# Fitting a nanobody to an HPt domain from Nitrospira

How does a binder cover a surface that is oily in one place and charged in the next? On this HPt domain-containing protein from Nitrospira, a largely helical site mixes hydrophobic side chains, glycines that leave backbone exposed, and charges of both signs. Burying a polar group costs it its water, so the binder should offer a partner in return.

Every structure and binding outcome described here is a computational prediction, not a measurement.

Target sequence: MMHHHAEPGSDKIPVRIDSSLEAIIPGFLANRQRDLTTIESCLKQGDLNTIRMLGHRMKGDGGGYGFDQISVIGDQLERAAMAHNLSALQDHLKGLKDFLARVEIVYIH

Starting nanobody: QVQLVESGGGLVQPGGSLRLSCAASGSISSKFSMGWYRQAPGEQRESVASMGSGGTALYADSVKGRFTISRDNAKNTVALQMNSLKPEDTAVYYCHAGRFPRRTELDYWGQGTQVTVSS

Computed backbone of the complex, before any changes:
Amino acid sequence: MMHHHAEPGSDKIPVRIDSSLEAIIPGFLANRQRDLTTIESCLKQGDLNTIRMLGHRMKGDGGGYGFDQISVIGDQLERAAMAHNLSALQDHLKGLKDFLARVEIVYIH
Amino acid sequence: QVQLVESGGGLVQPGGSLRLSCAASGSISSKFSMGWYRQAPGEQRESVASMGSGGTALYADSVKGRFTISRDNAKNTVALQMNSLKPEDTAVYYCHAGRFPRRTELDYWGQGTQVTVSS
């Protein structure tokens, strides 16, 4: 069994996307995977300012494509970074990882 | 009711450049993406470039490295700089502002501007 996401499960999170966006949505999701990797590295290095900036950007980008949960997580990461709350940062990062592992894009016409 | 007004289309030779501009006539939610779609005759409309209010640009693979989208959230404008144009870029280009359909969405579309890349 190929383990291609953090946790394949029975509980997928469907997100319905207009099919005219098919050309750009994979790039949106790839950017979020890169954000996850970058934030993990920043946390190990204590670079909370970069986490704050990425959280702020994620907050602004998610809702326009129907990923309101991404905007919520971005806000949470931004706030936790500003507060220097490492425990909250770990929790929210886990939330991002879980969401990205479970999201299922359903293109609609 | 918001109207989107495009400008900057035209006829250009292969390898040339054009800059498309789009301005909204009213307020656009900061939760909206803004971007550009195109439609060639007999083809489906496709997203070309898009940007959320967070400022991250997204591009179709066919235009990466040649097109650059920019957005001014304060002015509710979006622009598309198109360089190294090819005949396959010929299409009607539409400005779009909207929020994806998980909610009762107000999608706004421009009337379209023709881009023709031909010798």

Numbering runs sequentially along each chain, with no antibody scheme. At first, the binder's CDR2 lies against target I24, F28, R57, D61 and Y65, while CDR3 reaches target R16 to D18. Each step changes the current lead, the best design so far.

## K31S + L58N

What happens when CDR1 loses a lysine and CDR2 swaps leucine for an amide? Predicted binding is essentially unchanged, so the starting design stays. Binder K31 only grazes the target, whereas serine makes a backbone hydrogen bond with target G64. Binder N58 keeps leucine's packing on target I24 and F28, leaves G27, and hydrogen bonds to N31 and Y65. Polar gains may offset lost packing.

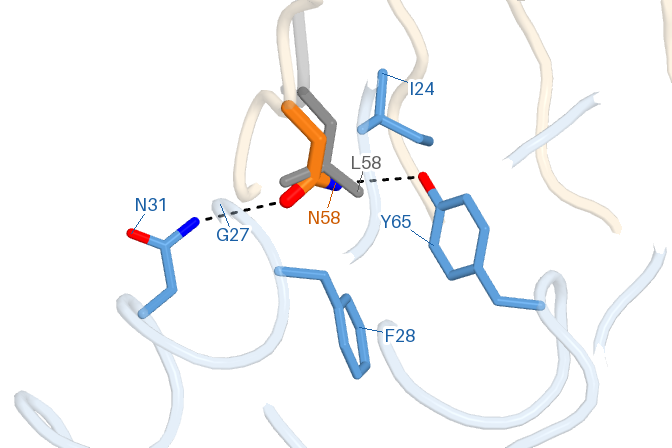
L58N near target I24, F28, N31 and Y65, with the old side chain gray, the new one orange and target residues blue. Throughout, dashed lines are the polar contacts of just the one model drawn; some don't hold up in repeat predictions, and the text doesn't count them.

## S50T + F100M

Can a branched hydroxyl and a flexible chain replace serine and an aromatic ring? The pair is computed to be unfavorable. In the lead, binder S50 hydrogen bonds to target Y65, and binder F100 rests on R16, I17, D18 and Y65. The variant has no reliable placement, so either change could be responsible.

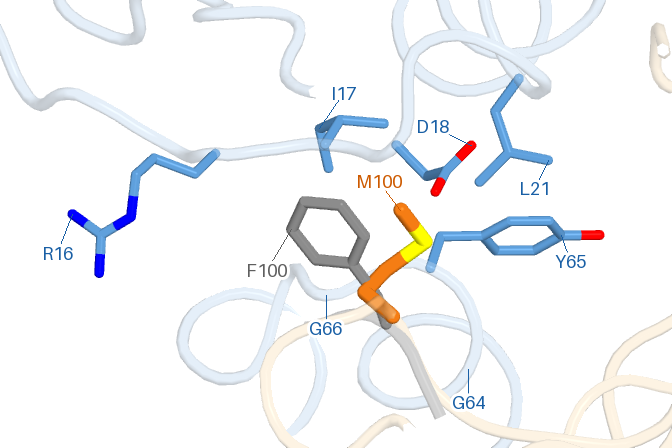
F100M beside target R16, I17, D18 and Y65.

## S50L + S53R

How do larger side chains fare at these CDR2 serines? They are predicted to be tolerated, without displacing the lead. Binder L50 packs on target L21, I24 and Y65, and binder R53 lies against target G60, bonding backbone to backbone. Meanwhile, binder R99 loses its salt bridge to target D68 and binder S33 leaves Y65, perhaps cancelling the gains.

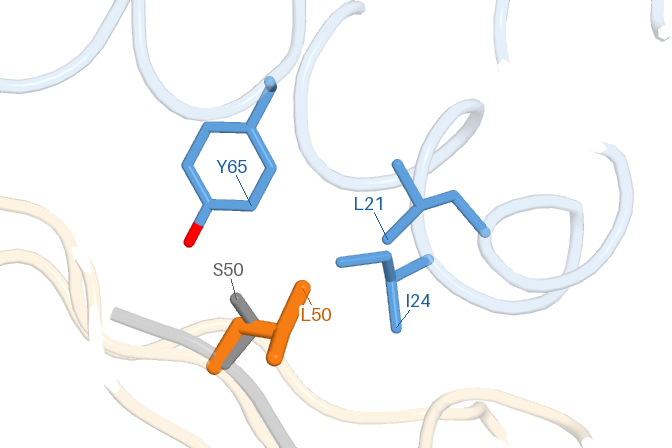
S50L with target L21, I24 and Y65.

## M51L + G54K

What about a leucine and a lysine in CDR2? Predicted affinity falls sharply. In the lead, both positions bond through their backbones, binder M51 to target Y65 and binder G54 to target D61. No dependable complex emerges for the variant, though repulsion between lysine and target R57 is conceivable.

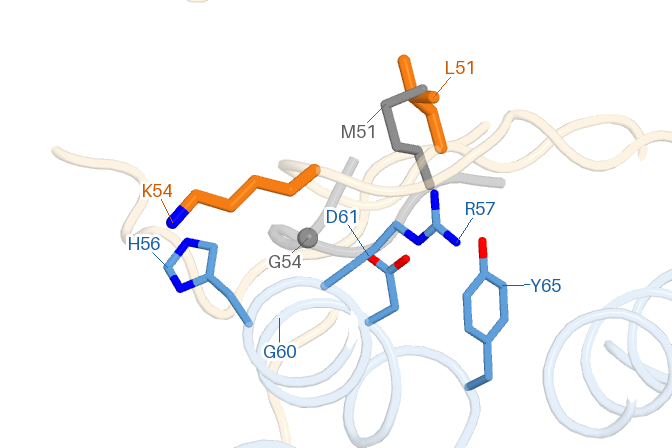
G54K and M51L near target H56, R57, D61 and Y65.

## G54N + T56I

Does an amide at 54 suit an isoleucine at 56? This is a much poorer predicted binder, with no trustworthy pose. Binder T56 hydrogen bonds to target R57 and D61, which isoleucine's side chain cannot do. That may matter, although asparagine could also disturb the backbone bond from position 54 to D61.

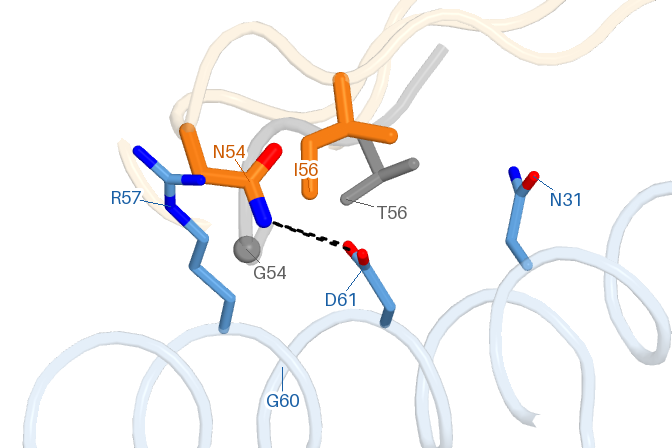
T56I and G54N near target N31, R57 and D61.

## G54L + F100T

And if CDR2 gains a leucine while CDR3 gives up its phenylalanine? Predicted binding is reduced. Threonine offers less surface than the ring that covers target R16 to D18 and Y65, but the variant's position is too uncertain to separate this from the effect of leucine.

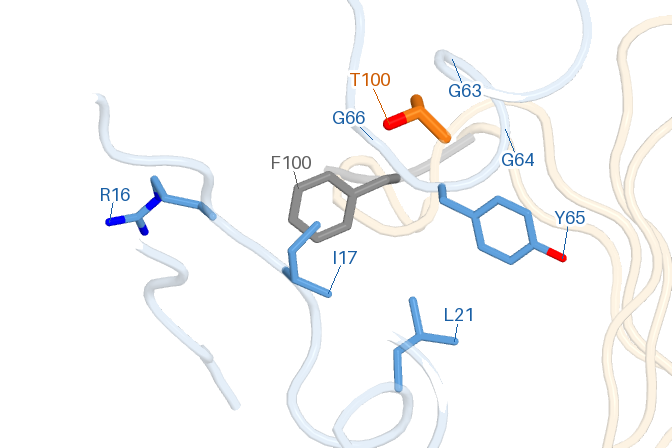
F100T beside target R16, I17 and Y65.

## S33A + S53A

What comes of removing a hydroxyl from each of CDR1 and CDR2? The pair is predicted to be advantageous and becomes the current lead. Binder A33 packs on target G64 and Y65, as serine does. Binder A53 replaces serine's hydrogen bond to target G60 with a backbone bond and packing there. Binder Y37 also gains target L21, and binder G52 bonds to Y65. Small methyl groups may let the surfaces settle together.

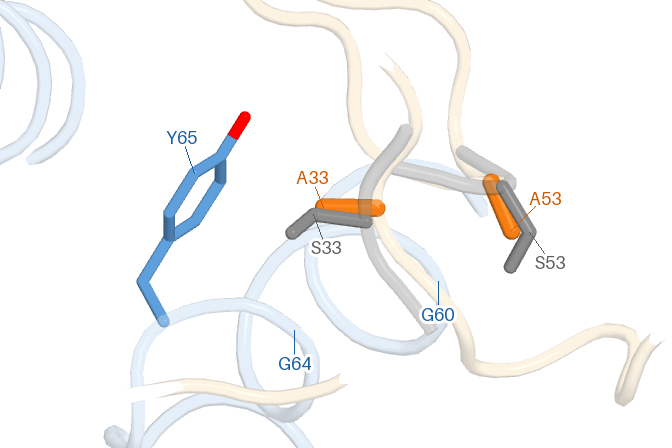
S33A and S53A with target G60, G64 and Y65.

## G54T + G98P + P101G

Can CDR3 relocate a proline while CDR2 takes a threonine? The combination is predicted to be severely damaging. In the lead, binder G98 skims target G64, binder P101 packs on R16 and I17, and binder G54 bonds to D61. Exchanging glycine and proline could reshape CDR3, but no credible pose is available to show it.

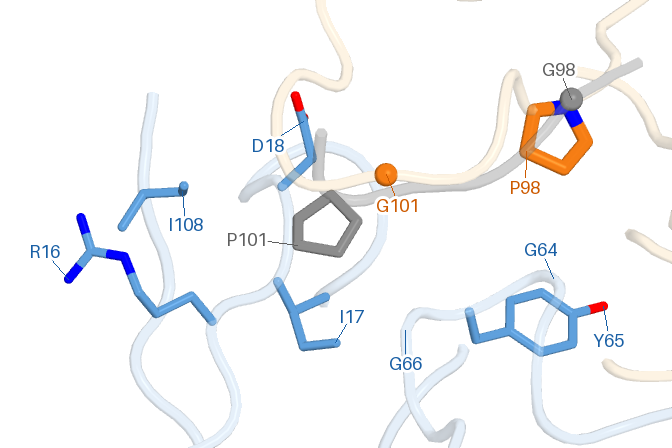
P101G and G98P near target R16, I17 and G64, with the variant laid onto the earlier design's pose.

## A53S + G54L + T56E

What if CDR2 regains its serine and adds a leucine and an acid? Predicted affinity rises greatly, and this design takes the lead. Binder E56 trades threonine's hydrogen bonds for salt bridges with target R32 and R57 and a hydrogen bond to N31. Binder L54 packs on target H56 and R57, while binder S53 shifts from G60 to make the backbone bond with D61.

Pairing the acid with the arginines plausibly outweighs its closeness to the negative target D61, though no change is tested alone. G54L also appears in an earlier losing pair, so its company evidently matters.

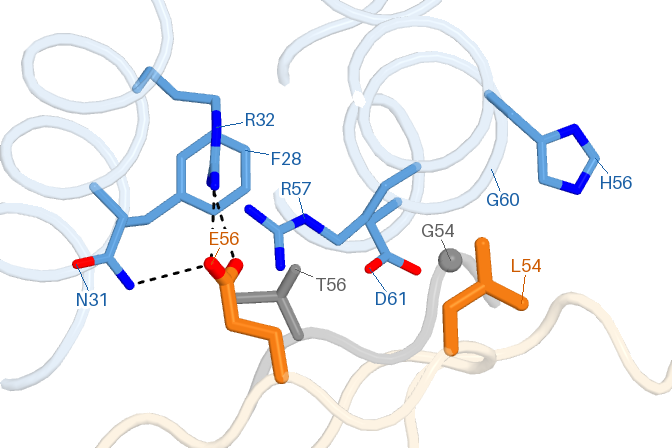
T56E and G54L with target N31, R32, H56, R57 and D61.

## E56I + F100Y

How does isoleucine at 56 fare alongside tyrosine at 100? Predicted binding is greatly reduced, and the variant finds no convincing pose. Isoleucine cannot make salt bridges with target R32 and R57, a likely cost. Tyrosine also adds a hydroxyl to a ring that, in this lead, packs on target L21, Y65 and G66.

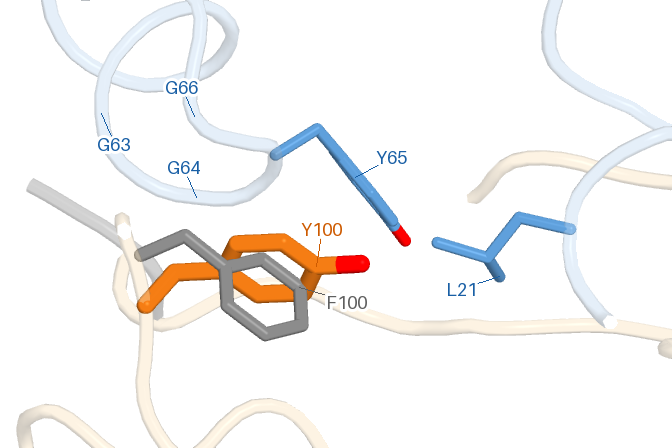
F100Y near target L21, Y65 and G66.

## L54I + L58I

Does it matter where a hydrophobic side chain branches? Here the swaps are computed to be unfavorable. Binder I54 still meets target H56 and R57, and binder I58 still meets I24, G27, F28 and Y65. These unchanged contacts leave the decline unexplained.

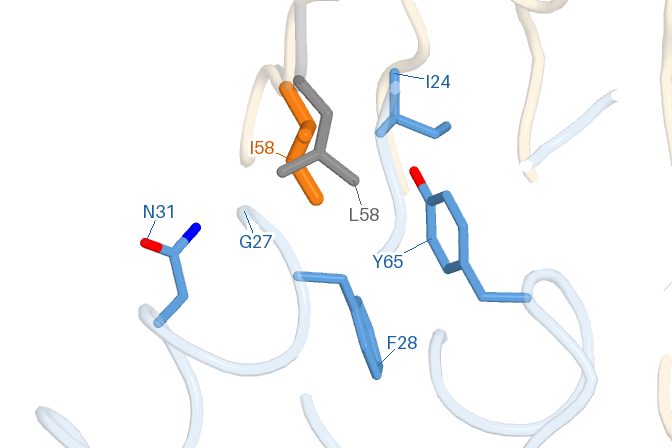
L58I against target I24, G27, F28 and Y65.

## E56Y + L58F

What do aromatic rings bring to this end of CDR2? The result is a far poorer predicted binder that cannot be placed reliably. Tyrosine removes the charge facing target R32 and R57, and phenylalanine may crowd leucine's place among target I24, F28 and Y65.

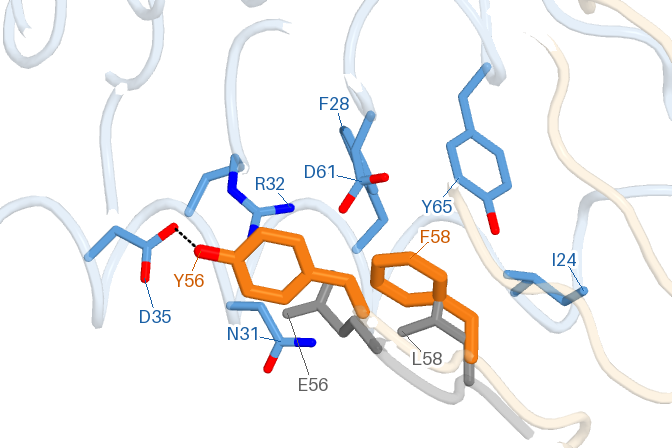
E56Y and L58F near target I24, F28, R32 and Y65.

## G98W + F100S

What follows from shifting CDR3's aromatic bulk from 100 to 98? Predicted binding is improved, and both changes join the lead. Where glycine hardly reaches the target, binder W98 packs on G64 and Y65 and hydrogen bonds to G64's backbone. Binder S100 gives up phenylalanine's packing and bonds to the backbone of target G60 and G64. Tryptophan may take over the job of covering Y65, freeing position 100 to be small and polar.

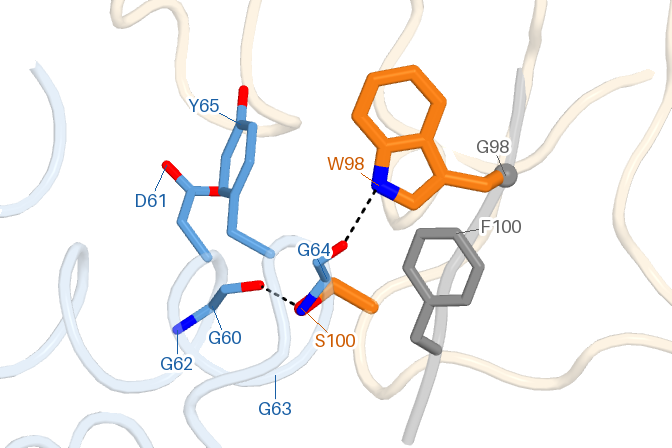
F100S and G98W near target G60, G64 and Y65, with the old binder laid onto the new pose.

## S50N + L54Q

How do amides serve at 50 and 54? They make a better predicted binder, which is carried forward. Binder N50 packs on target Y65 without serine's hydrogen bond, and binder Q54 keeps leucine's contacts with target H56 and R57. Elsewhere, binder R102 bonds to target G64's backbone as binder S100 lets go, and binder E56 is no longer close to target D61. Eased repulsion may contribute, as may glutamine's polarity beside histidine and arginine.

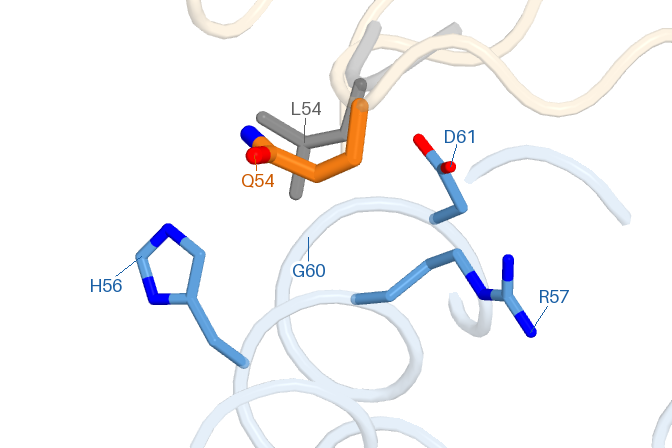
L54Q with target H56, R57 and D61.

## Q54G + E56T + L58Y

Can the original residues at 54 and 56 work with a tyrosine at 58? Predicted affinity falls steeply, and the binder sits differently. Binder G54 has no stable contact, and binder T56 packs on target I24 instead of pairing with R32 and R57. Binder Y58 keeps leucine's partners and adds a hydrogen bond to target N31, apparently too little compensation.

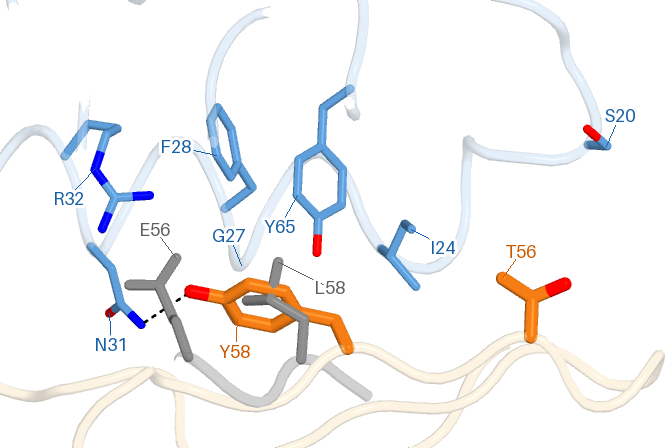
L58Y and E56T near target I24, F28, N31 and R32.

## L58Y + Y59W

What if that tyrosine comes with E56 intact and a tryptophan next door? This is computed to be strongly unfavorable. Binder Y58 hydrogen bonds to target R32 but loses G27, while binder W59, like the tyrosine it replaces, only brushes target A23 and I24. Binder Q54 leaves target H56, binder R102 loses G64, and binder E56 nears D61 again. A ring at 58 may push its neighbors out of place.

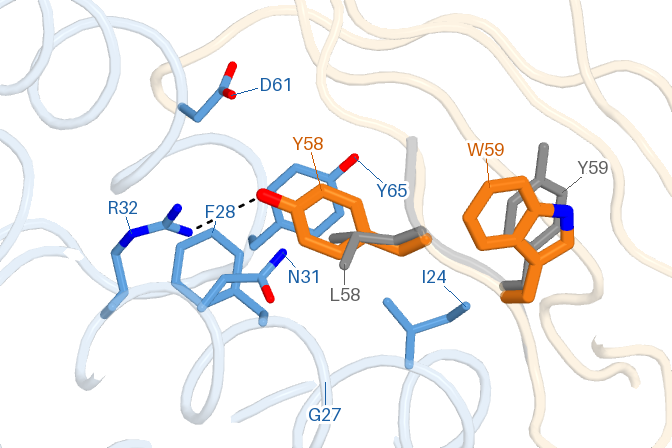
L58Y and Y59W with target I24, F28, R32 and Y65.

## S53E + R102Y

Is another CDR2 acid compatible with a tyrosine in CDR3? Predicted binding is reduced. Binder E53 keeps the backbone bond to target D61 but lacks serine's side-chain bond. Binder Y102 packs on target G66 in place of arginine's bond to G64, and binder W98 loses its packing on G64 and Y65. Either loop could account for the drop.

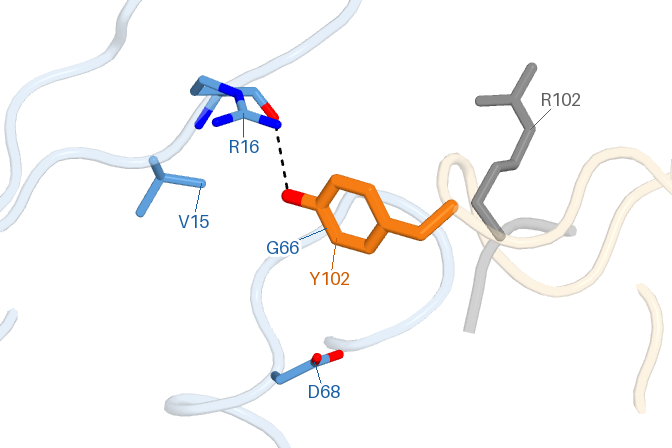
R102Y near target R16, G66 and D68, with the old binder laid onto the new pose.

## S53Y + S100Y + R102P

What happens when tyrosines replace serines and proline replaces arginine? The set is predicted to be damaging. Binder Y53 packs on target H56 and G60 but forfeits the bonds to D61. Binder Y100 touches target G63 and S71 without serine's hydrogen bond to S71, and binder P102 makes no lasting contact. Added packing seems a poor exchange for these bonds.

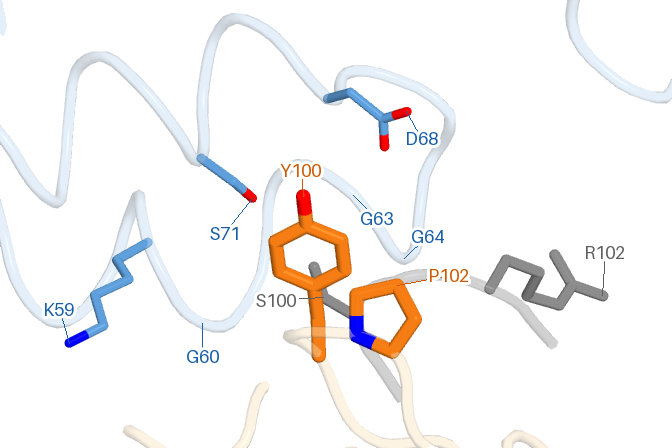
S100Y and R102P near target G63, G64 and S71.

## What this target wants

The best design carries S33A + S50N + G54Q + T56E + G98W + F100S. It is a far better predicted binder than the start, with a confidently modelled interface.

Final nanobody: QVQLVESGGGLVQPGGSLRLSCAASGSISSKFAMGWYRQAPGEQRESVANMGSQGEALYADSVKGRFTISRDNAKNTVALQMNSLKPEDTAVYYCHAWRSPRRTELDYWGQGTQVTVSS

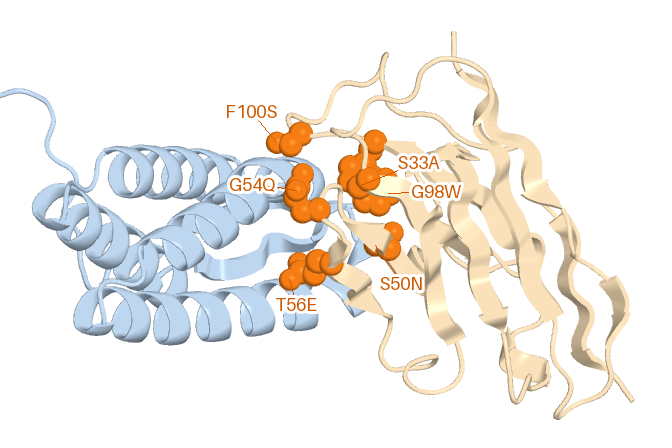
The final complex, with the target pale blue, the binder pale orange and side chains that differ from the start as orange spheres.

Because the changes come in groups, preferences at single positions are inferences. In CDR2, the predictions favor an acid at binder position 56, between target R32 and R57, and leucine at 58, against target I24, G27, F28 and Y65. Serine at 53 bonds to target D61, glutamine at 54 lies along H56 and R57, and asparagine at 50 packs on Y65.

In CDR3, they favor tryptophan at 98 over target G64 and Y65, paired with a small polar residue at 100, while arginine at 102 bonds to G64's backbone. Framework residues Y37 and S47 hold target S20, and binder Q44 reaches target H109.

The predictions argue against removing the charge at binder position 56, placing rings at 58, and trading the hydrogen bonds at 53, 100 and 102 for packing alone.